Substitutions in a nanobody against a CBS domain-containing protein

The starting design was a 125-residue nanobody that sat across a CBS domain-containing protein from a Deltaproteobacteria bacterium, with CDR2 against a helix and CDR3 along a neighbouring strand. All structures and outcomes here were inferred from computed models of the complex rather than measured.

Target sequence: MYQNLNSKTSPSSETSHEISLVIGPTEVADVMTGKVVTLSPHHSFNDAANLMNDRYFRHCVVVDNQSKVVGVISDRDILRALARNPNSRSKSLDQIMTPNPITVKRRTPIIDAVSKILAKRINCLPVVEDDGSVCGIVTSTDLLKSYQQVLELVQKQGR

Starting nanobody: QVQLQESGGGLVQAGGSLRLSCAASGRTISTANMGWFRQAPGKEREFVATIDADDDYTYYTDSVKGRFTISRDNAKNTVYLQMNSLKPDDTAVYYCAANYNKYIWFISEGVYTYWGQGTQVTVSS

The predicted pose of the binder on its target:
């Protein structure tokens, strides 16, 4: 539970206790998808498609042999490849992925992650450690769920 | 500290079967993503099969689908690879690997932090 000790513009006797604004999650780590699916650049389109279908996720992170993020692939990338050539199933991921994706860190403020998604019109951000190794993924859906939590808290507090 | 020890390799004729075992010590495998990889002479190590820590979901490379089965026994702290209908192309050193970060999944070799020494499987024609 995040805490913000600031009061609103008008204090009242009902707000004399130390309850901060209920401030939902504040950092990427608080909202990111707990499991990230990783693939290598030489794995196939078919590997990505099968995993997305079997596990109901829409993004994979592509990593090198040292777990460093080198790409991301989405179900949209898969659809685009199939639309251009139905025989794309044997293509390697380095041929269809988005290379060198924008990443964030565990402690990146959620507002910064939202800004990157909106400014770049992307739907997910790989989460990396300081050394560039993958540790998670945060998606537009994760951010919407966290926003829903904040809205529910604000509604309760406004009553 | 985790140690992994493979066993069960050997020489088998094409069409035969082998079961590889990977005994883990130092830490339970119940919370680990476990995988099998193999390296044929002159080739890079390649993914064979993996089993997910959370729900035992399994995934296989295309060349072994329908022939190989990964499974685990948490009580024995052991993961298995049942290999049926073996082909000469399956000849390789087979490695067991573990990744205890359950948030990272898992056909990329790069995300596995613990590796066994390997066991040789040779399939003769």
């Amino acid at each position: 539970m995040y805490q913000n000790l600031n009061s609103k513009t008008s204090p009242s006797s009902e707000t004399s206790h130390e309850i901060s604004l209920v401030i939902g999650p504040t950092e990427v780590a608080d909202v990111m998808t707990g499991k990230v699916v990783t693939l290598s650049p030489h794995h196939s389109f078919n590997d990505a498609a099968n995993l997305m279908n079997d596990r109901y996720f829409r993004h994979c992170v592509v990593v090198d042999n040292q777990s460093k993020v080198v790409g991301v692939i989405s179900d949209r990338d898969i659809l685009r490849a199939l639309a251009r050539n139905p025989n794309s199933r044997s293509k390697s991921l380095d041929q269809i992925m988005t290379p060198n994706p924008i990443t964030v860190k565990r402690r990146t403020p959620i507002i910064d992650a939202v800004s990157k998604i909106l400014a770049k019109r992307i739907n997910c951000l790989p989460v990396v450690e300081d050394d560039g190794s993958v540790c998670g993924i945060v998606t537009s859906t994760d951010l919407l769920k966290s926003y829903q939590q904040v809205l529910e808290l604000v509604q309760k507090q406004g009553r | 500290q985790v140690q992994l020890q493979e066993s069960g390799g050997g020489l088998v004729q094409a069409g035969g079967s082998l079961r590889l075992s990977c005994a883990a010590s130092g830490r339970t495998i119940s919370t680990a993503n476990m995988g099998w990889f193999r390296q044929a002479p002159g080739k890079e190590r390649e993914f064979v099969a993996t089993i997910d820590a959370d729900d035992d979901y399994t995934y296989y490379t295309d060349s072994v689908k329908g022939r190989f089965t990964i499974s685990r026994d948490n009580a024995k702290n052991t993961v298995y690879l049942q290999m049926n209908s073996l082909k000469p192309d399956d000849t390789a050193v087979y490695y067991c690997a573990a990744n205890y970060n359950k948030y990272i999944w898992f056909i990329s070799e790069g995300v596995y932090t613990y590796w066994g020494q390997g066991t040789q499987v040779t399939v003769s024609s």

Numbering runs sequentially along each chain, with no antibody scheme. In CDR2, Asp52 formed salt bridges with target Lys35 and Arg55, joined by binder Asp54 at the lysine and Asp55 at the arginine. Binder Tyr57 and Tyr59 lay on the helix. In CDR3, Tyr103 and Trp105 paired their backbones with the target strand, while Ile104, Ile107, Ser108 and Val111 covered the surrounding surface. Each step below began from the best design so far, which I call the parent.

With G110Q introduced, the predicted affinity of the binder for the target fell sharply. Gly110 in CDR3 had only grazed the target loop from Asp64 to Ser67, and the glutamine variant could not be placed reliably. There may have been no room for a side chain, or CDR3 may have needed a backbone shape that glycine adopts easily. The parent stayed.

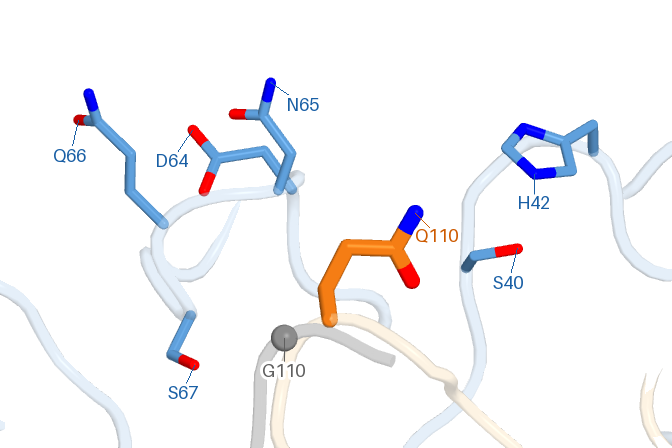
G110Q near target Asp64, Asn65, Gln66 and Ser67, with the old side chain in gray, the new one in orange and target residues in blue. The close-ups each come from a single predicted structure, whose polar contacts are dashed; a bond that most other predictions lack is treated as absent in the text.

Here's my read on Y57E: a large predicted loss in affinity. The tyrosine had hydrogen-bonded to target Asp54 and rested against both it and Arg55. Glutamate gave no dependable model of the complex and was discarded. Losing the ring while bringing negative charge toward an aspartate was a plausible cause.

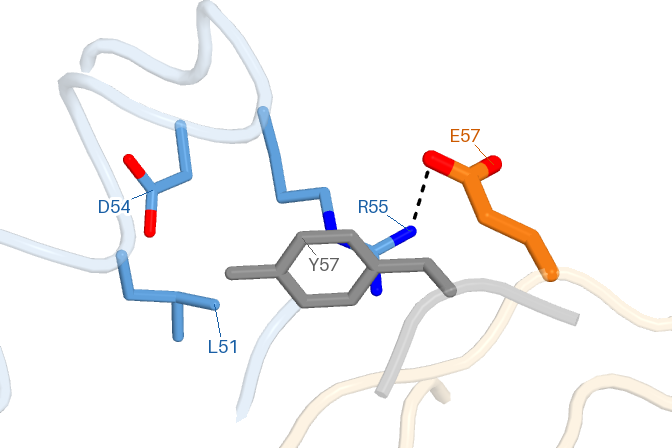
Y57E beside target Leu51, Asp54 and Arg55.

Modelled binding to the target, given Y103N, rose. Asparagine did what tyrosine had done, touching target Gly34 and hydrogen-bonding backbone to backbone with Val36. That bond needs no aromatic ring, although the unchanged contacts did not explain the gain. This design became the parent.

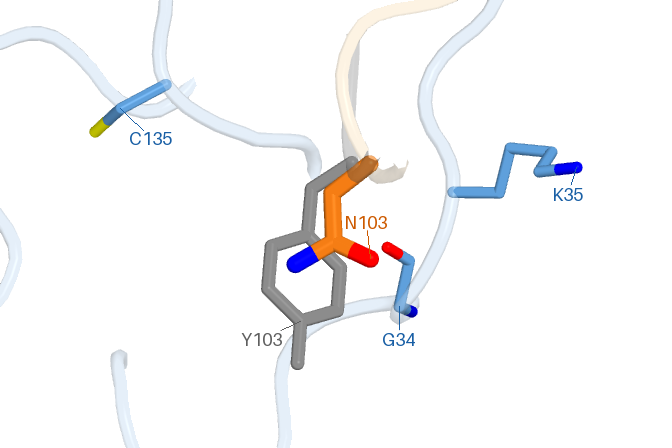
Y103N with target Gly34, Lys35 and Cys135.

Note that E109P was expected to leave the complex about as strong as before. Glu109 in CDR3 had leaned on target Asn65, which proline only brushed, and binder Ser108 traded its hydrogen bond to target Ser40 for simple packing. The glutamate seemed to contribute little, and the parent was retained.

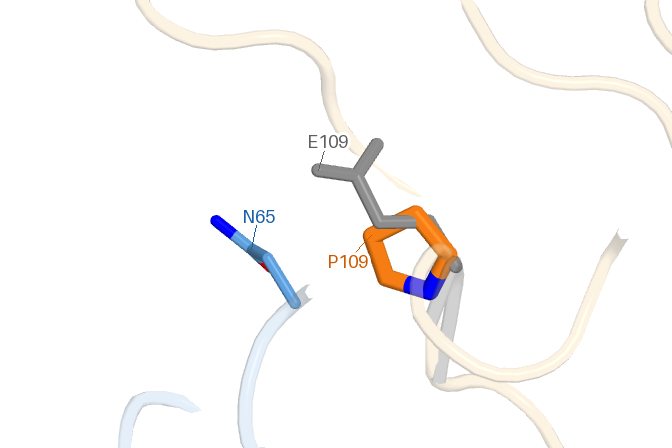
E109P next to target Asn65.

Think of D54Y with S108L as a major downgrade to predicted binding. Binder Asp54 had paired with target Lys35, while Ser108 had fitted against target Thr38 and Leu39 and hydrogen-bonded to Ser40. No trustworthy arrangement emerged for the variant, which was dropped. A lost salt bridge or crowding by leucine could each have been responsible, and this step did not separate them.

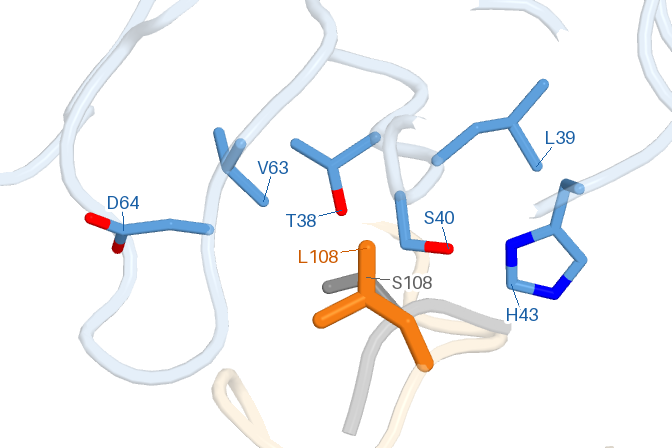
S108L among target Thr38, Leu39, Ser40 and His43.

With V111T introduced, computed affinity held roughly steady. In this parent Val111 lay against target Ser67, whereas the similarly sized but polar threonine lay against Thr38. Binder Trp105 also lost a backbone hydrogen bond to target Thr38. These small shifts brought no clear benefit, so valine stayed.

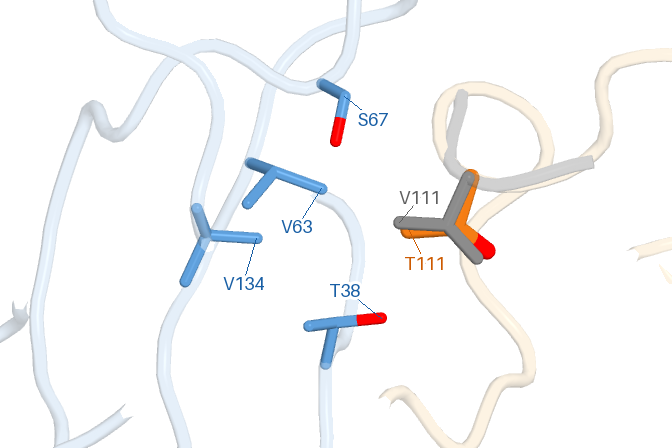
V111T with target Thr38, Val63, Ser67 and Val134.

My read on Y59R was a steep loss in predicted affinity. Tyr59 had hydrogen-bonded to target Asp47 and covered Asn50 and Leu51. Arginine could in principle pair with that aspartate, but the variant had no convincing placement and was set aside. I suspect a flexible, charged chain was a poor replacement for a flat ring over leucine.

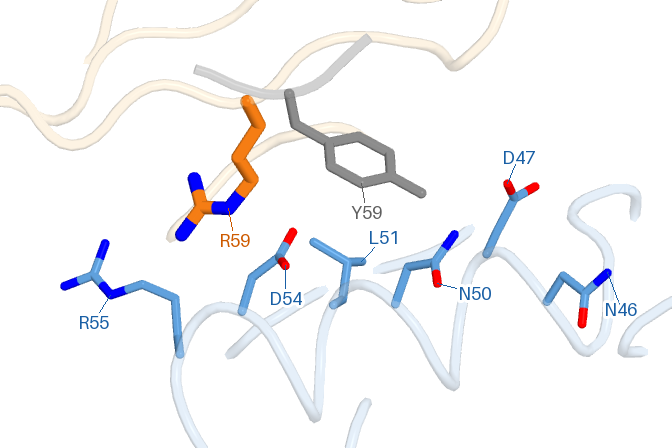
Y59R beside target Asp47, Asn50, Leu51 and Arg55.

Predicted binding, given F106A, rose substantially. Both phenylalanine and alanine at this CDR3 position merely skimmed target Thr38, so the contact changes lay elsewhere. Binder Tyr57 reached target Leu51, and Ser108 moved its hydrogen bond from target Ser40 to Thr38 while packing against Ser40. Removing a bulky, little-used ring may have let the loop settle better. The new parent carried Y103N and F106A.

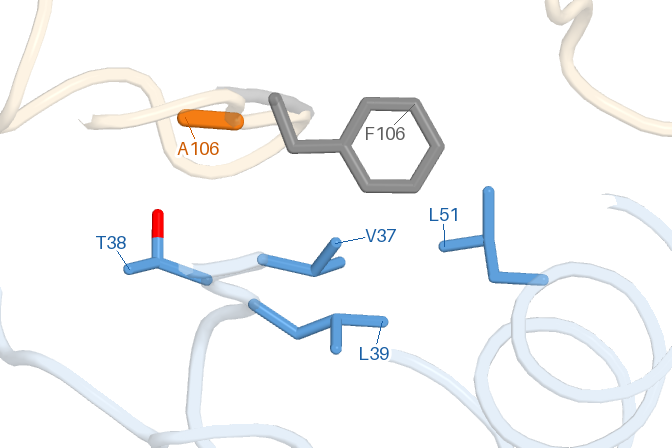
F106A near target Val37, Thr38, Leu39 and Leu51.

Note that I104R with V111A was expected to weaken the complex. Ile104 had occupied a hydrophobic patch of target Val36, Val134 and Cys135, which arginine gave up for a hydrogen bond to Ser67. Ala111 kept none of valine's faint contacts. Binder Trp105 came away from target Lys35, and both it and Ile107 lost backbone hydrogen bonding to target Thr38. Uncovering the patch seemed a likely cost, but neither substitution was isolated, and neither was kept.

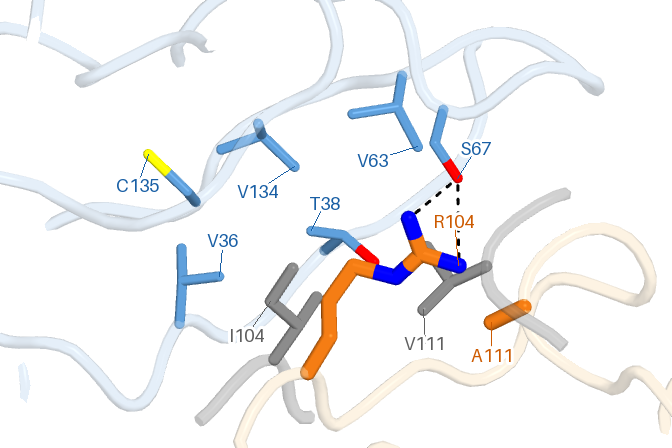
I104R and V111A with target Val36, Thr38, Ser67, Val134 and Cys135.

Think of V111T, now on the parent with Ala106, as a downgrade to modelled binding. Valine had been in glancing contact with target Thr38, Val63 and Ser67. Threonine again settled against Thr38, and binder Trp105 again lost a backbone hydrogen bond there. A previously neutral substitution had become unfavorable, suggesting that its effect depended on the rest of the loop. The parent stood.

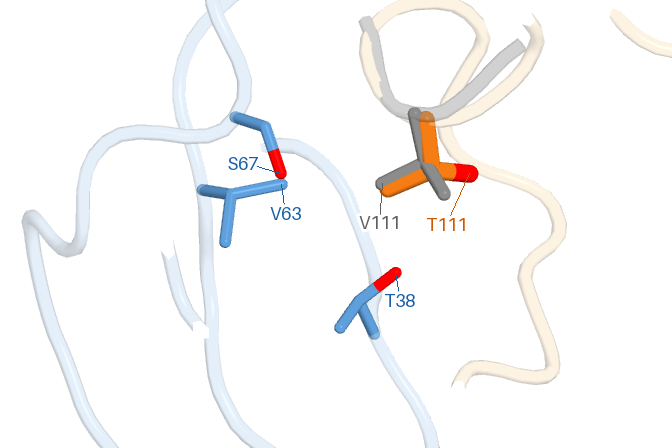
V111T beside target Thr38, Val63 and Ser67.

With V111W introduced, predicted affinity fell a long way. The large indole reached target Ser67 and Val134, but binder Ile107 and Ser108 lost their hydrogen bonds to target Thr38, and Trp105 lost contact with target Lys35. The extra bulk probably levered CDR3 away from the strand, and the substitution was not kept.

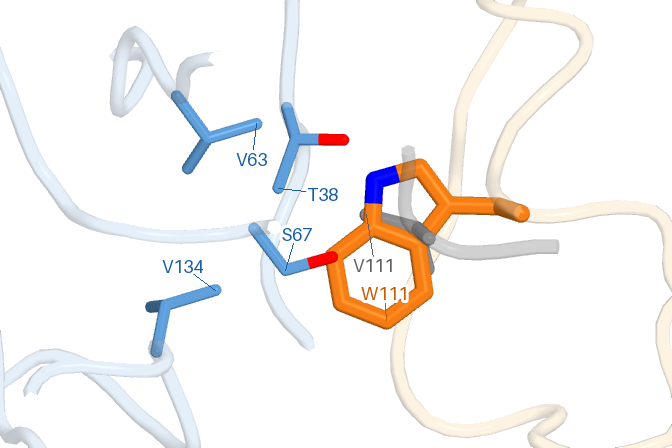
V111W among target Thr38, Val63, Ser67 and Val134.

Here's my read on N103D with I104W: a heavy loss in computed affinity. Asp103 preserved asparagine's contacts, and Trp104 kept the hydrophobic patch while adding target Thr38. Binder Ala106 and Gly110 even gained contacts with target Thr38 and Ser67, respectively. However, Tyr57 left target Leu51 and Trp105 lost a backbone hydrogen bond to target Thr38. The contacts hardly explained so large a drop, which could have come from the charge, the bulk or both. The pair was rejected.

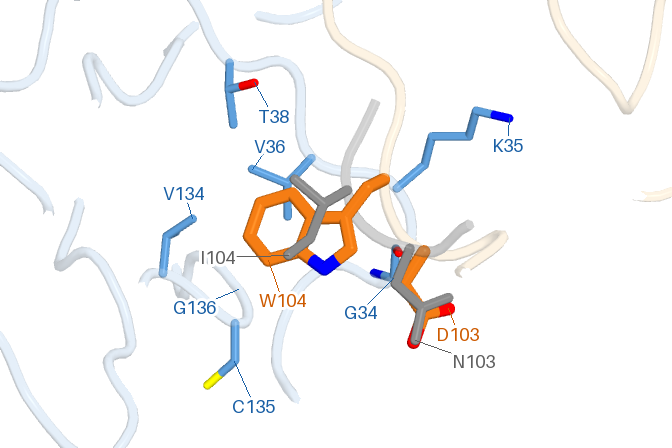
N103D and I104W with target Gly34, Val36, Thr38, Val134 and Cys135.

Expected binding, given Y57F, dropped. Phenylalanine still lay against target Asp54 and Arg55, but it had no hydroxyl to bond with the aspartate and no longer touched Leu51. The loss was milder than with glutamate on the earlier parent, suggesting that ring and hydroxyl both contributed. Tyrosine stayed.

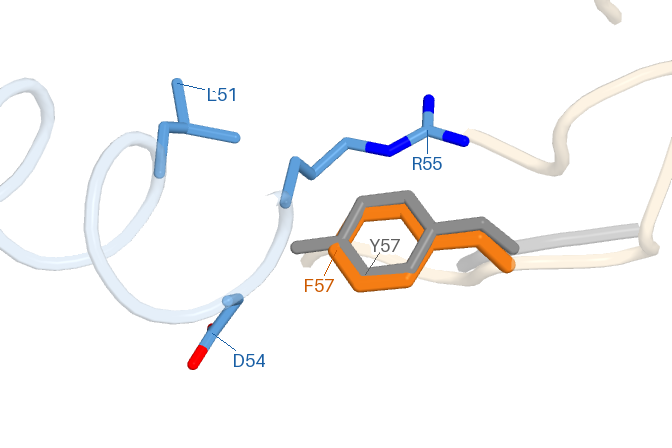
Y57F against target Leu51, Asp54 and Arg55.

Note that I107A was predicted to weaken the complex. Isoleucine had spanned target Leu39, His43 and Asp47, of which alanine reached only His43. The backbone bond to target Thr38 survived, and new hydrogen bonds ran from the Ala107 backbone to target His43 and from Glu109 to target Asn65. They apparently could not make up for the lost nonpolar packing, so isoleucine remained.

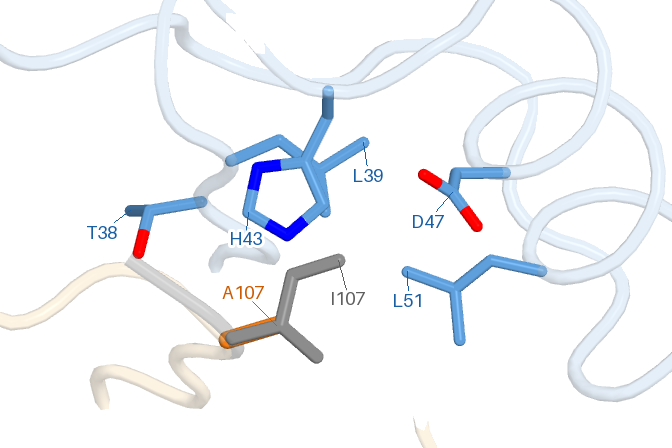
I107A near target Thr38, Leu39, His43 and Asp47.

Think of Y59V as a severe downgrade to computed binding. Valine held on to target Leu51 but lost Asn50 and the hydrogen bond to Asp47, and binder Tyr57 slipped off Leu51. Taken with the arginine result, this suggested that the helix favored tyrosine's combination of reach, flat surface and polar tip. The parent was unchanged.

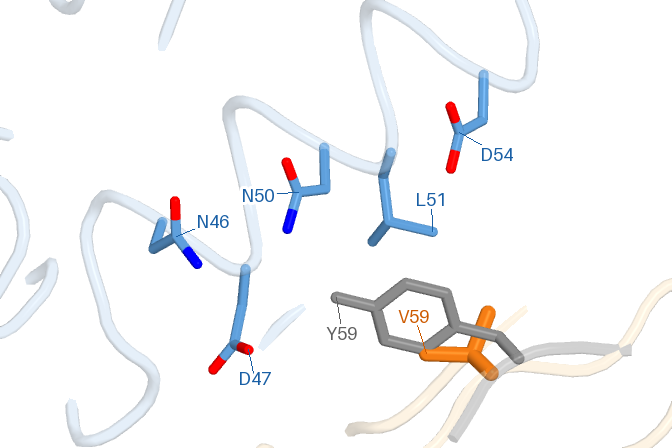
Y59V beside target Asp47, Asn50 and Leu51.

With A106G and V111T introduced, predicted affinity rose. Glycine, like alanine, scarcely met target Thr38, but Thr111 now hydrogen-bonded to it where valine had only brushed it. The backbone of binder Lys102 gained a hydrogen bond to target Lys35, Ser108 switched its bond from target Thr38 back to Ser40, and Tyr57 lost target Leu51. Since V111T alone had hurt this parent, glycine probably either helped in itself or freed the loop to position the threonine hydroxyl. A106G was never tried alone, and both substitutions were kept.

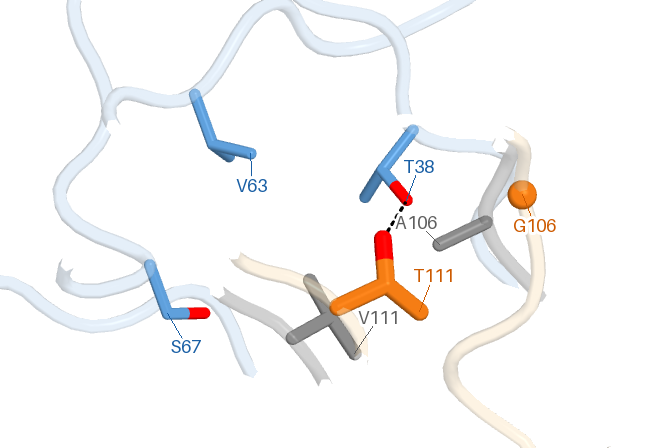
A106G and V111T with target Thr38, Val63 and Ser67.

That design was the best overall, differing from the start by Y103N, F106G and V111T. It was predicted to bind far better than the starting nanobody, with a confidently modelled interface.

Final nanobody: QVQLQESGGGLVQAGGSLRLSCAASGRTISTANMGWFRQAPGKEREFVATIDADDDYTYYTDSVKGRFTISRDNAKNTVYLQMNSLKPDDTAVYYCAANYNKNIWGISEGTYTYWGQGTQVTVSS

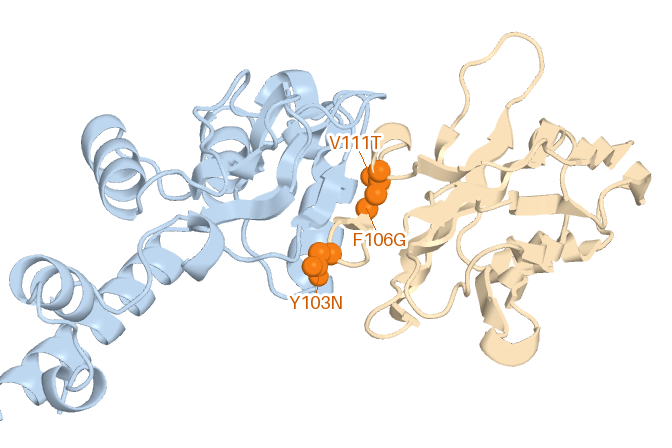
The whole final complex, with the target in pale blue, the binder in pale orange and the side chains that differ from the start as orange spheres.

For this target, the predictions favored tyrosines at binder positions 57 and 59, laying their rings on the helix and their hydroxyls toward target Asp54 and Asp47. Every replacement tried there fared worse. The better designs also kept binder Asp52, Asp54 and Asp55 facing target Lys35 and Arg55, although none of these acids was tested alone.

In CDR3, they favored backbone pairing with target Val36 and Thr38 through binder positions 103, 105 and 107. Asparagine served at 103, the never-varied Trp105 covered target Val37 and Leu51, and isoleucines at 104 and 107 supplied medium-sized hydrophobic side chains. Around those anchors, the preferred residues were small: alanine or glycine at 106, serine at 108, glycine at 110, and valine at 111, or threonine when paired with Gly106. The things to avoid were added bulk at 106, 110 or 111, trimming Ile107, and new contacts bought at the expense of backbone hydrogen bonds to the target strand.